The binder covered a mostly helical surface of the S23 ribosomal protein from the Parcubacteria group, where aromatic and other nonpolar side chains lay among serines and charged residues. The structures and binding effects described here were computed, so they are plausible estimates rather than measurements.

Target sequence: MNPPPQLQAKNLVPVVIKLKDSYKLWQVLLAILPKTLRYSMGIKIDSLFVEVIEYTSMASFLEKSEKLPYLKVAIRKIDTIKILLMIVWENRGIDDKKYITISESLNEVGKMLGGWSGQLIKSASVKTSA

Starting antibody Fv: VH: EVQLQQSGAELVKPGASVKLSCKASGYTSTNYDMHWVKQRPGRGLEWIGRIFYYLSLTKYNLKFKSKATLTVDKPSSTAYMQLSSLTSEDSAVYYCARLKLKSKVSTFYWGQGTTLTVSS VL: QAVVTQESALTTSPGETVTLTCRSSTGFVDEPMLINWVQEKPRHLFTGLIGGNGGPLPGVPARFSGSLIGNKAALTITGAQTEDEAIYFCALLLLTYLVFGGGTKLTVL

The predicted pose of the binder on its target:
Amino acid sequence: MNPPPQLQAKNLVPVVIKLKDSYKLWQVLLAILPKTLRYSMGIKIDSLFVEVIEYTSMASFLEKSEKLPYLKVAIRKIDTIKILLMIVWENRGIDDKKYITISESLNEVGKMLGGWSGQLIKSASVKTSA
Amino acid sequence: EVQLQQSGAELVKPGASVKLSCKASGYTSTNYDMHWVKQRPGRGLEWIGRIFYYLSLTKYNLKFKSKATLTVDKPSSTAYMQLSSLTSEDSAVYYCARLKLKSKVSTFYWGQGTTLTVSS
Amino acid sequence: QAVVTQESALTTSPGETVTLTCRSSTGFVDEPMLINWVQEKPRHLFTGLIGGNGGPLPGVPARFSGSLIGNKAALTITGAQTEDEAIYFCALLLLTYLVFGGGTKLTVL
């Protein structure tokens, strides 16, 4: 089954594509988390991850002037995920290699969201005045 | 001049379901959140949930998660709320309110309300 | 879960400045948390007054302004008029989530 035309990969913004890949990696990690972390921290991280995807996807379909509030929330949720993953790693929920891999993936997402947000702020500040 | 026209008053029996509608006019189609709100006399306003028009993404108040179902019909610019397993506690006025969020300014356009009476 | 608290009732006189307050149990420090003020007049007439940035929305009289003072959001009516007698709801918008206060009944005598 193919996704709808608007949601096919060629029509997704690069950060949404990166988020899809990061989420796939996260799902692998979630499946191997110890029970003491999976049903507490794991569920929370998964919920935040889904929310980042939702807000970023909403931003991609909104008009330029409407995007920034959603991107700001997405950025904060990514930062929260990174902190929770660090705690999971400190509690031996994932090994060093897995922690570095997911952390680098999410750092790239953060850079993409930050760059997009910065570009929107510049556009709003530069508009011609009468 | 955005107007939200809600469906007419409903009188229904306990245990039934009802589907309320909210049609937008006066604006070109855009990606708005449509919110639904319940008002009972003396009990203020309760947020039921919202639907993001373009993607049909819903978020519900946990209190209403099993009671309300939000949908949209994009061609007609009409939002719907179905309320199931009706009881007397569902008797209220129900509003739709369309959110437009632009540059940190939120604007809500309210419908006129639909009165629902659930009588035994 | 956020709980939004407002005064239940306030009384003012024509020409006076009145301030309605709104407090959230979770505070107002986390952007993009937007404070909305909505006026309810008889026959369920709802009008949005303020949508986050402090200035009145288009079509709303200039006497209405919103602010964040310390840990409370405020709606100020500078030079209240008799037609301002209404119920005023504070609503906390967290993008996709909305929490209403109990409403303040403003009487203008």

Binder residues carry H: for the heavy chain or L: for the light chain, and target residues have no prefix. Numbering runs sequentially along each chain rather than following an antibody scheme.

At the start, H:Phe52, H:Tyr54, H:Leu55 and H:Leu57 of CDR-H2 covered the patch around Met58, Phe61 and Leu62. CDR-H3 lay over Ser65, Pro69 and Tyr70, CDR-L3 reached from Tyr55 to Val73, and CDR-L1 met Lys72, Val73 and Arg76. Each variant was made from the running best and compared with it.

Alanine in place of H:Tyr54 ranked better and was carried forward. The tyrosine had rested against Gln6 and Phe61. Alanine kept only the Phe61 contact, while H:Arg50 gained one with Met58. Removing the ring may have let CDR-H2 settle more comfortably against the helix.

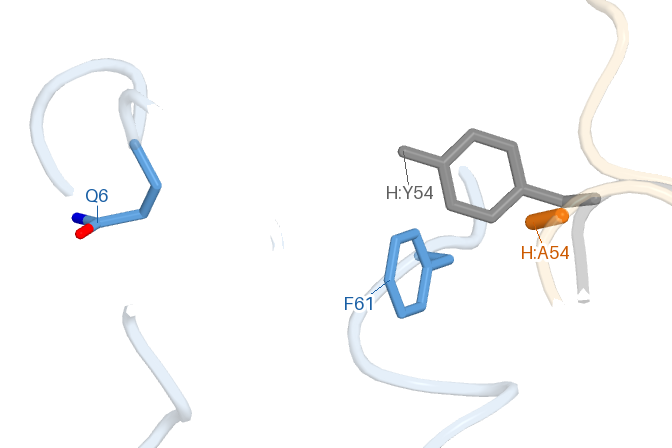
Alanine in place of H:Tyr54 is shown near Gln6 and Phe61, with the old side chain gray, the new one orange and target residues blue. Throughout, dashed lines are the polar contacts of just the one model drawn; the text counts only contacts that most of the models share.

Glycine in place of H:Asn31, tyrosine in place of H:Leu55 and proline in place of H:Lys102 together ranked far worse. The CDR-H1 asparagine had hydrogen-bonded to the Phe61 backbone, the leucine had lain on Ser57 and Phe61, and the lysine on Ser65. The variant could not be placed reliably. Glycine loosens a backbone, proline constrains it and tyrosine adds bulk, but none could be singled out.

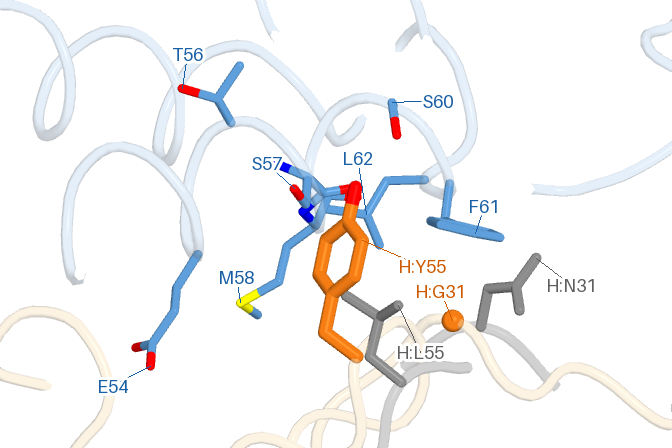
Tyrosine in place of H:Leu55 and glycine in place of H:Asn31 are overlaid on the earlier pose near Ser57 and Phe61.

Methionine in place of H:Phe52 was predicted to be strongly deleterious. The ring had packed against Met58, Phe61 and Leu62, and without it the binding mode became uncertain. Methionine is also hydrophobic, so this patch probably favored the broad, rigid face of the ring.

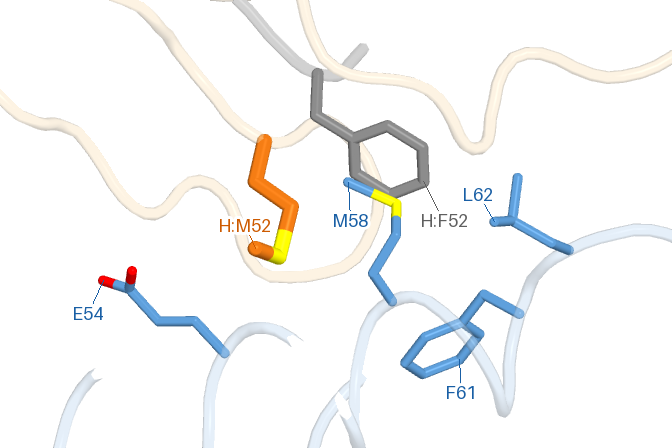
Methionine in place of H:Phe52 appears beside Met58, Phe61 and Leu62.

With arginine in place of H:Leu55, the antibody was predicted to bind far worse. Leucine had covered Ser57 and Phe61, whereas arginine yielded no dependable complex. A long, charged side chain may have been costly to bury in a space suited to a compact nonpolar one.

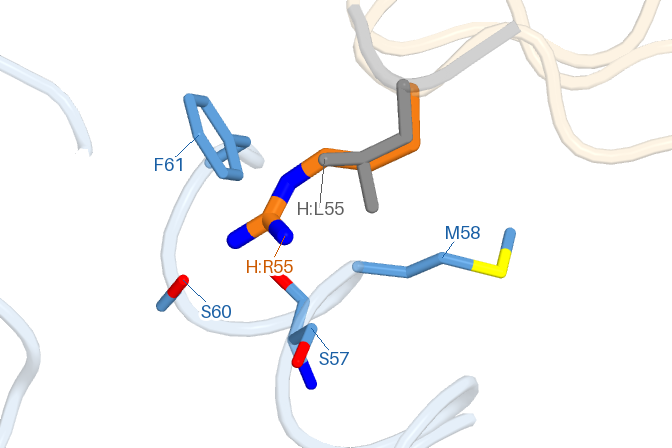
Arginine in place of H:Leu55 is overlaid on the earlier pose beside Ser57 and Phe61.

Threonine in place of H:Phe52 was computed to be highly unfavorable. No trustworthy arrangement replaced the packing against Met58, Phe61 and Leu62. Small and partly polar, threonine was presumably unable to span those three side chains.

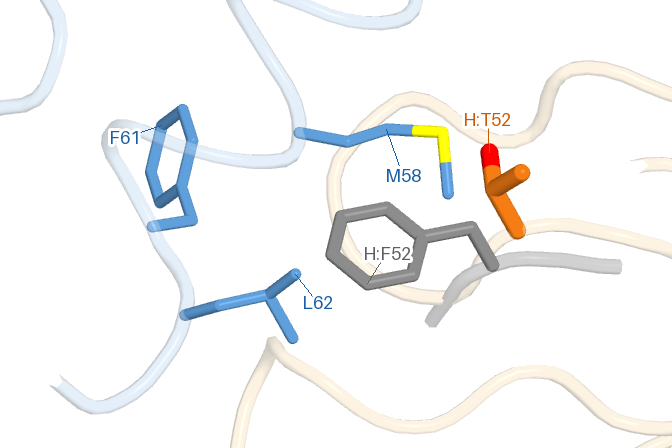
Threonine in place of H:Phe52 is overlaid on the earlier pose near Met58, Phe61 and Leu62.

Tyrosine in place of H:Lys100, in CDR-H3, ranked worse. The lysine had only grazed Glu66, and tyrosine made no consistent target contact. Opposite charges attract without tight packing, so the substitution may have removed a useful electrostatic interaction.

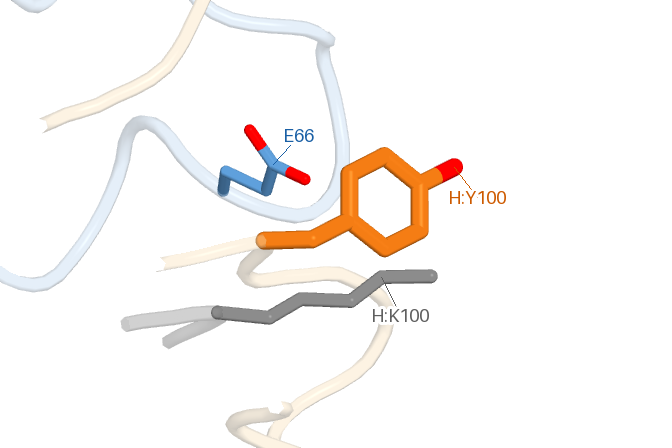
Tyrosine in place of H:Lys100 is shown with Glu66.

Aspartate in place of H:Lys104 was predicted to be beneficial and joined the running best. Neither residue made a lasting contact with the target, and a backbone hydrogen bond between H:Ser103 and Ser65 was lost. The contacts therefore did not explain the gain, although reversing the charge might have altered loop shape or longer-range electrostatics.

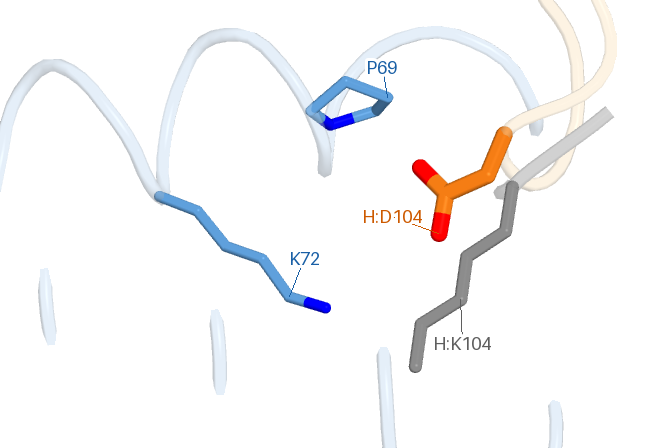
Aspartate in place of H:Lys104 is shown with Pro69 and Lys72.

Glycine in place of H:Ser103 was computed to be unfavorable. Serine had brushed Ser65, and glycine brushed both Ser65 and Pro69. Such faint contacts explained little, but the extra flexibility of glycine may have made CDR-H3 harder to hold in shape.

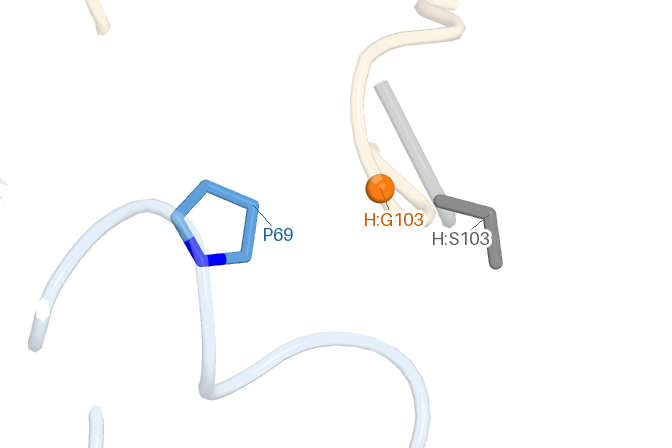
Glycine in place of H:Ser103 appears near Pro69.

A variant with glutamine in place of H:Asp33 and isoleucine in place of H:Phe52 ranked far worse. The CDR-H1 aspartate had lightly touched Met58 and Tyr70, while the ring had covered Met58, Phe61 and Leu62. The new complex was too uncertain to interpret. Loss of the ring fitted the earlier results at H:52, though the glutamine could also have contributed.

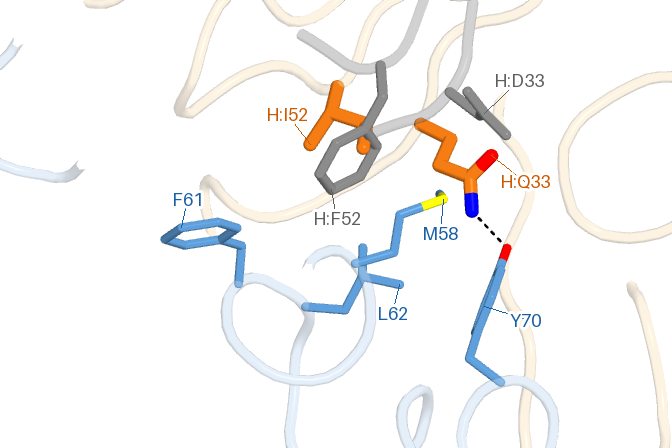
Isoleucine in place of H:Phe52 and glutamine in place of H:Asp33 appear with Met58, Phe61, Leu62 and Tyr70.

Tryptophan in place of both H:Leu55 and L:Thr96 was predicted to be severely damaging. The leucine had met Ser57 and Phe61, and the CDR-L3 threonine Tyr55 and Met58. No reliable placement emerged, perhaps because one or both bulky rings crowded the interface.

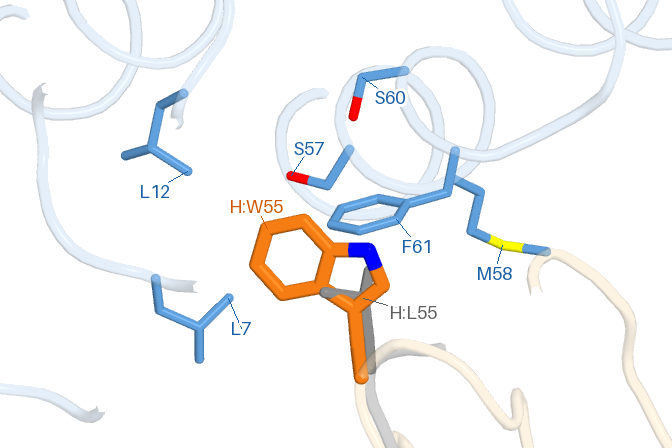
Tryptophan in place of H:Leu55 is overlaid on the earlier pose near Ser57, Met58 and Phe61.

Phenylalanine in place of H:Leu57, glutamine in place of H:Leu101 and arginine in place of H:Lys102 gave a variant predicted to bind far worse. H:Leu57 had packed against Glu54 and Met58, H:Leu101 against Pro69 and Tyr70, and H:Lys102 against Ser65. With two loops changed and the pose unresolved, the loss could not be traced to one substitution.

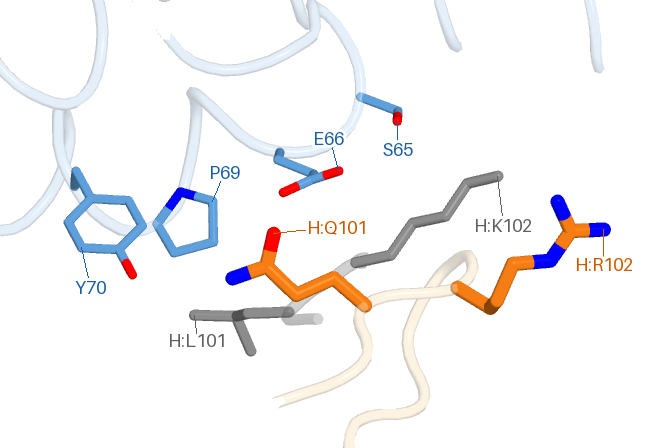
Glutamine in place of H:Leu101 and arginine in place of H:Lys102 are overlaid on the earlier pose near Ser65, Pro69 and Tyr70.

Tyrosine in place of H:Phe52 ranked far worse. Adding just a hydroxyl to the ring that had faced Met58, Phe61 and Leu62 left the binder without a well-defined position. That group may have lacked room or a hydrogen-bond partner. Taken with methionine and threonine, this suggested a need for both the shape and the nonpolar character of phenylalanine.

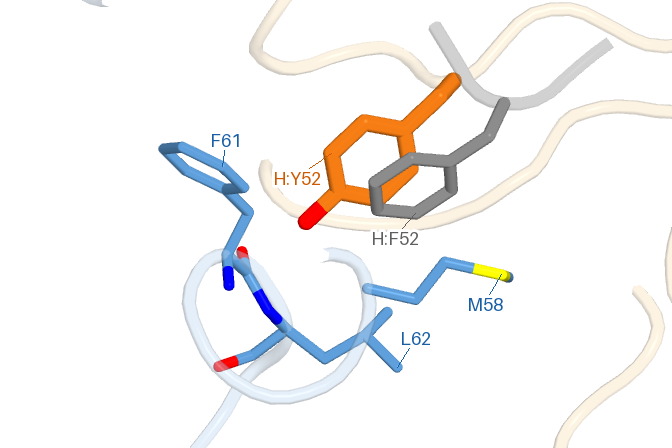
Tyrosine in place of H:Phe52 appears beside Met58, Phe61 and Leu62.

Phenylalanine in place of H:Leu57, glutamine in place of H:Leu101 and aspartate in place of L:Thr96 were together predicted to be advantageous, and all three were kept. Phenylalanine retained the contacts with Glu54 and Met58. Glutamine traded packing against Pro69 and Tyr70 for glancing contacts with them, Ser65 and Glu66. Aspartate gave up Met58 but stayed against Tyr55 and hydrogen-bonded to it. Hydrogen bonds also appeared between H:Asp33 and Tyr70 and between H:Lys59 and Tyr55, so better polar pairing with the two tyrosines may have helped.

Both heavy-chain substitutions had also been in the variant containing H:Arg102. Its poor showing thus seemed to reflect that arginine, the absence of L:Asp96, or both.

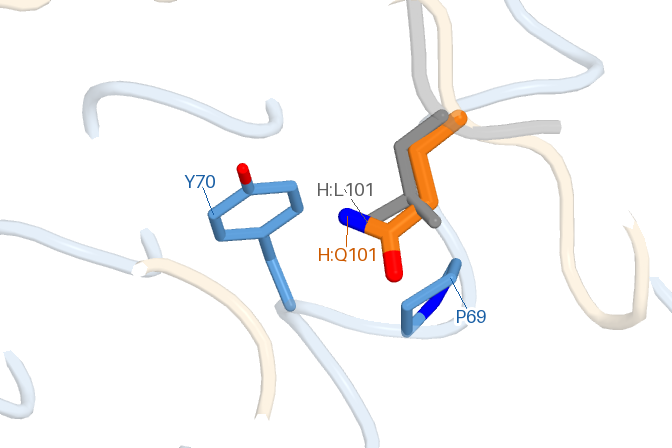
Glutamine in place of H:Leu101 is shown with Pro69 and Tyr70.

Methionine in place of H:Phe57 with histidine in place of L:Leu95 was computed to be highly unfavorable. Methionine still met Glu54 and Met58. However, where leucine had nestled among Tyr55, Pro69, Tyr70 and Val73, histidine reached only Val73. The bond from H:Lys59 to Tyr55 and the contact of L:Pro32 with Val73 also disappeared. The more polar histidine looked the likelier cause, though it was not tested alone.

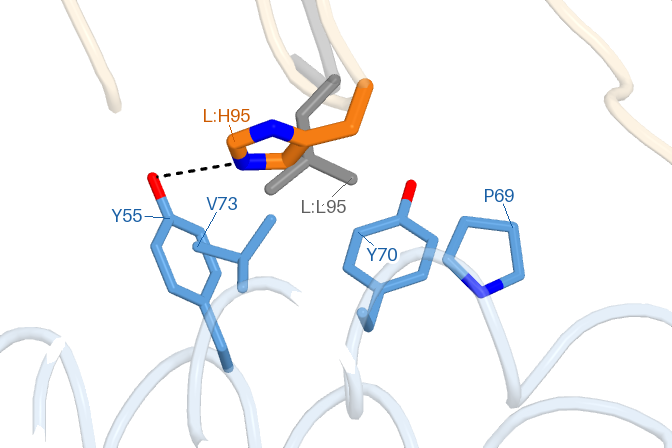
Histidine in place of L:Leu95 appears with Tyr55, Pro69, Tyr70 and Val73.

Tyrosine in place of both H:Leu55 and H:Lys102, with alanine in place of L:Glu31, was predicted to be strongly deleterious. The leucine had covered Ser57, Met58 and Phe61, and the lysine Ser65. The glutamate had formed a salt bridge with Lys72 and a backbone hydrogen bond to Arg76. No convincing complex remained, and either added bulk or the lost charge pair could have been responsible.

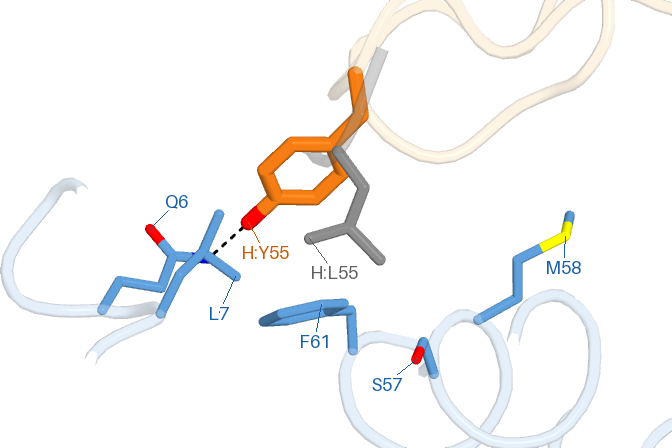
Tyrosine in place of H:Leu55 is shown near Ser57, Met58 and Phe61.

Threonine in place of H:Lys102 and methionine in place of H:Ser103 ranked better, and the pair entered the running best. Threonine preserved the contact with Ser65. Serine had only skimmed Ser65, Leu68 and Pro69, whereas methionine packed against Leu68 and Pro69. This added nonpolar coverage was a plausible source of the gain, although the two substitutions were not separated.

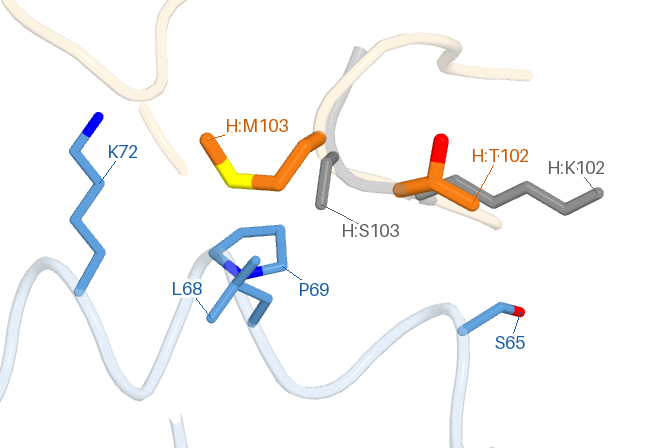
Methionine in place of H:Ser103 and threonine in place of H:Lys102 appear with Ser65, Leu68 and Pro69.

With asparagine in place of both L:Asp30 and L:Leu95, the antibody was predicted to bind far worse. L:30 lost its faint contact with Arg76, and L:95 left Tyr55, Pro69, Tyr70 and Val73 to graze Arg76. The binder shifted, gaining a hydrogen bond from H:Arg50 to Tyr55, a salt bridge from H:Lys59 to Glu51 and a contact between H:Met103 and Ile121. Meanwhile H:Met103 lost Pro69, and L:Pro32 lost Pro69 and Val73. The new interactions apparently could not replace the nonpolar packing, echoing the histidine variant at L:95.

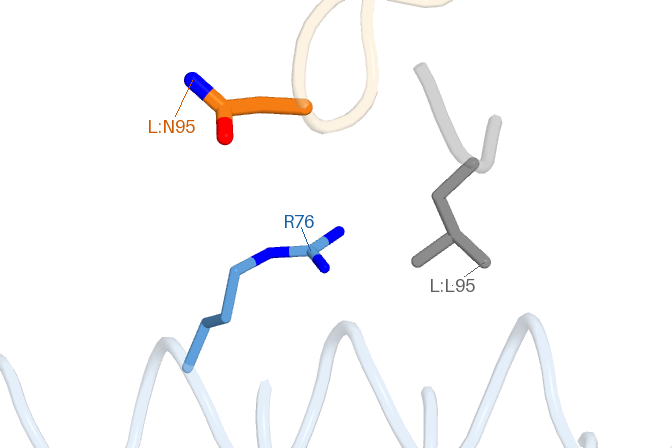
Asparagine in place of L:Leu95 is shown near Arg76, with the old binder overlaid on the new pose.

The best design overall was the variant that introduced H:Thr102 and H:Met103, having inherited H:Ala54, H:Phe57, H:Gln101, H:Asp104 and L:Asp96. It ranked far better than the start, and its interface was predicted with confidence.

Final sequence: VH: EVQLQQSGAELVKPGASVKLSCKASGYTSTNYDMHWVKQRPGRGLEWIGRIFYALSFTKYNLKFKSKATLTVDKPSSTAYMQLSSLTSEDSAVYYCARLKQTMDVSTFYWGQGTTLTVSS VL: QAVVTQESALTTSPGETVTLTCRSSTGFVDEPMLINWVQEKPRHLFTGLIGGNGGPLPGVPARFSGSLIGNKAALTITGAQTEDEAIYFCALLLLDYLVFGGGTKLTVL

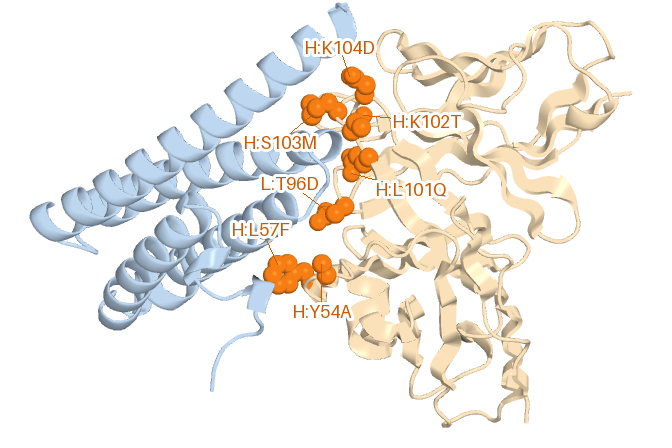
The whole final complex is shown with the target pale blue, the binder pale orange and side chains that differ from the start as orange spheres.

The predictions favored a binder that fitted two nonpolar patches closely. Around Met58, Phe61 and Leu62, they preferred phenylalanine at H:52, leucine at H:55 and a small side chain at H:54, with H:Phe57 and H:Arg50 also covering Met58. Among Tyr55, Pro69, Tyr70 and Val73, they favored leucine at L:95, supported by L:Pro32, while H:Met103 extended the coverage to Leu68. The evidence for this second patch came largely from combined substitutions.

Around those patches, the favored design supplied hydrogen-bond partners: H:Asn31 for the Phe61 backbone, H:Asp33 for Tyr70, L:Asp96 for Tyr55 and the L:Glu31 backbone for Arg76. Charge preferences were local, with lysine favored over tyrosine at H:100 but aspartate over lysine at H:104. The predictions argued against even conservative replacement of H:Phe52, against arginine at H:55 and glycine at H:103, and, less directly, against large aromatics at H:55 and polar side chains at L:95.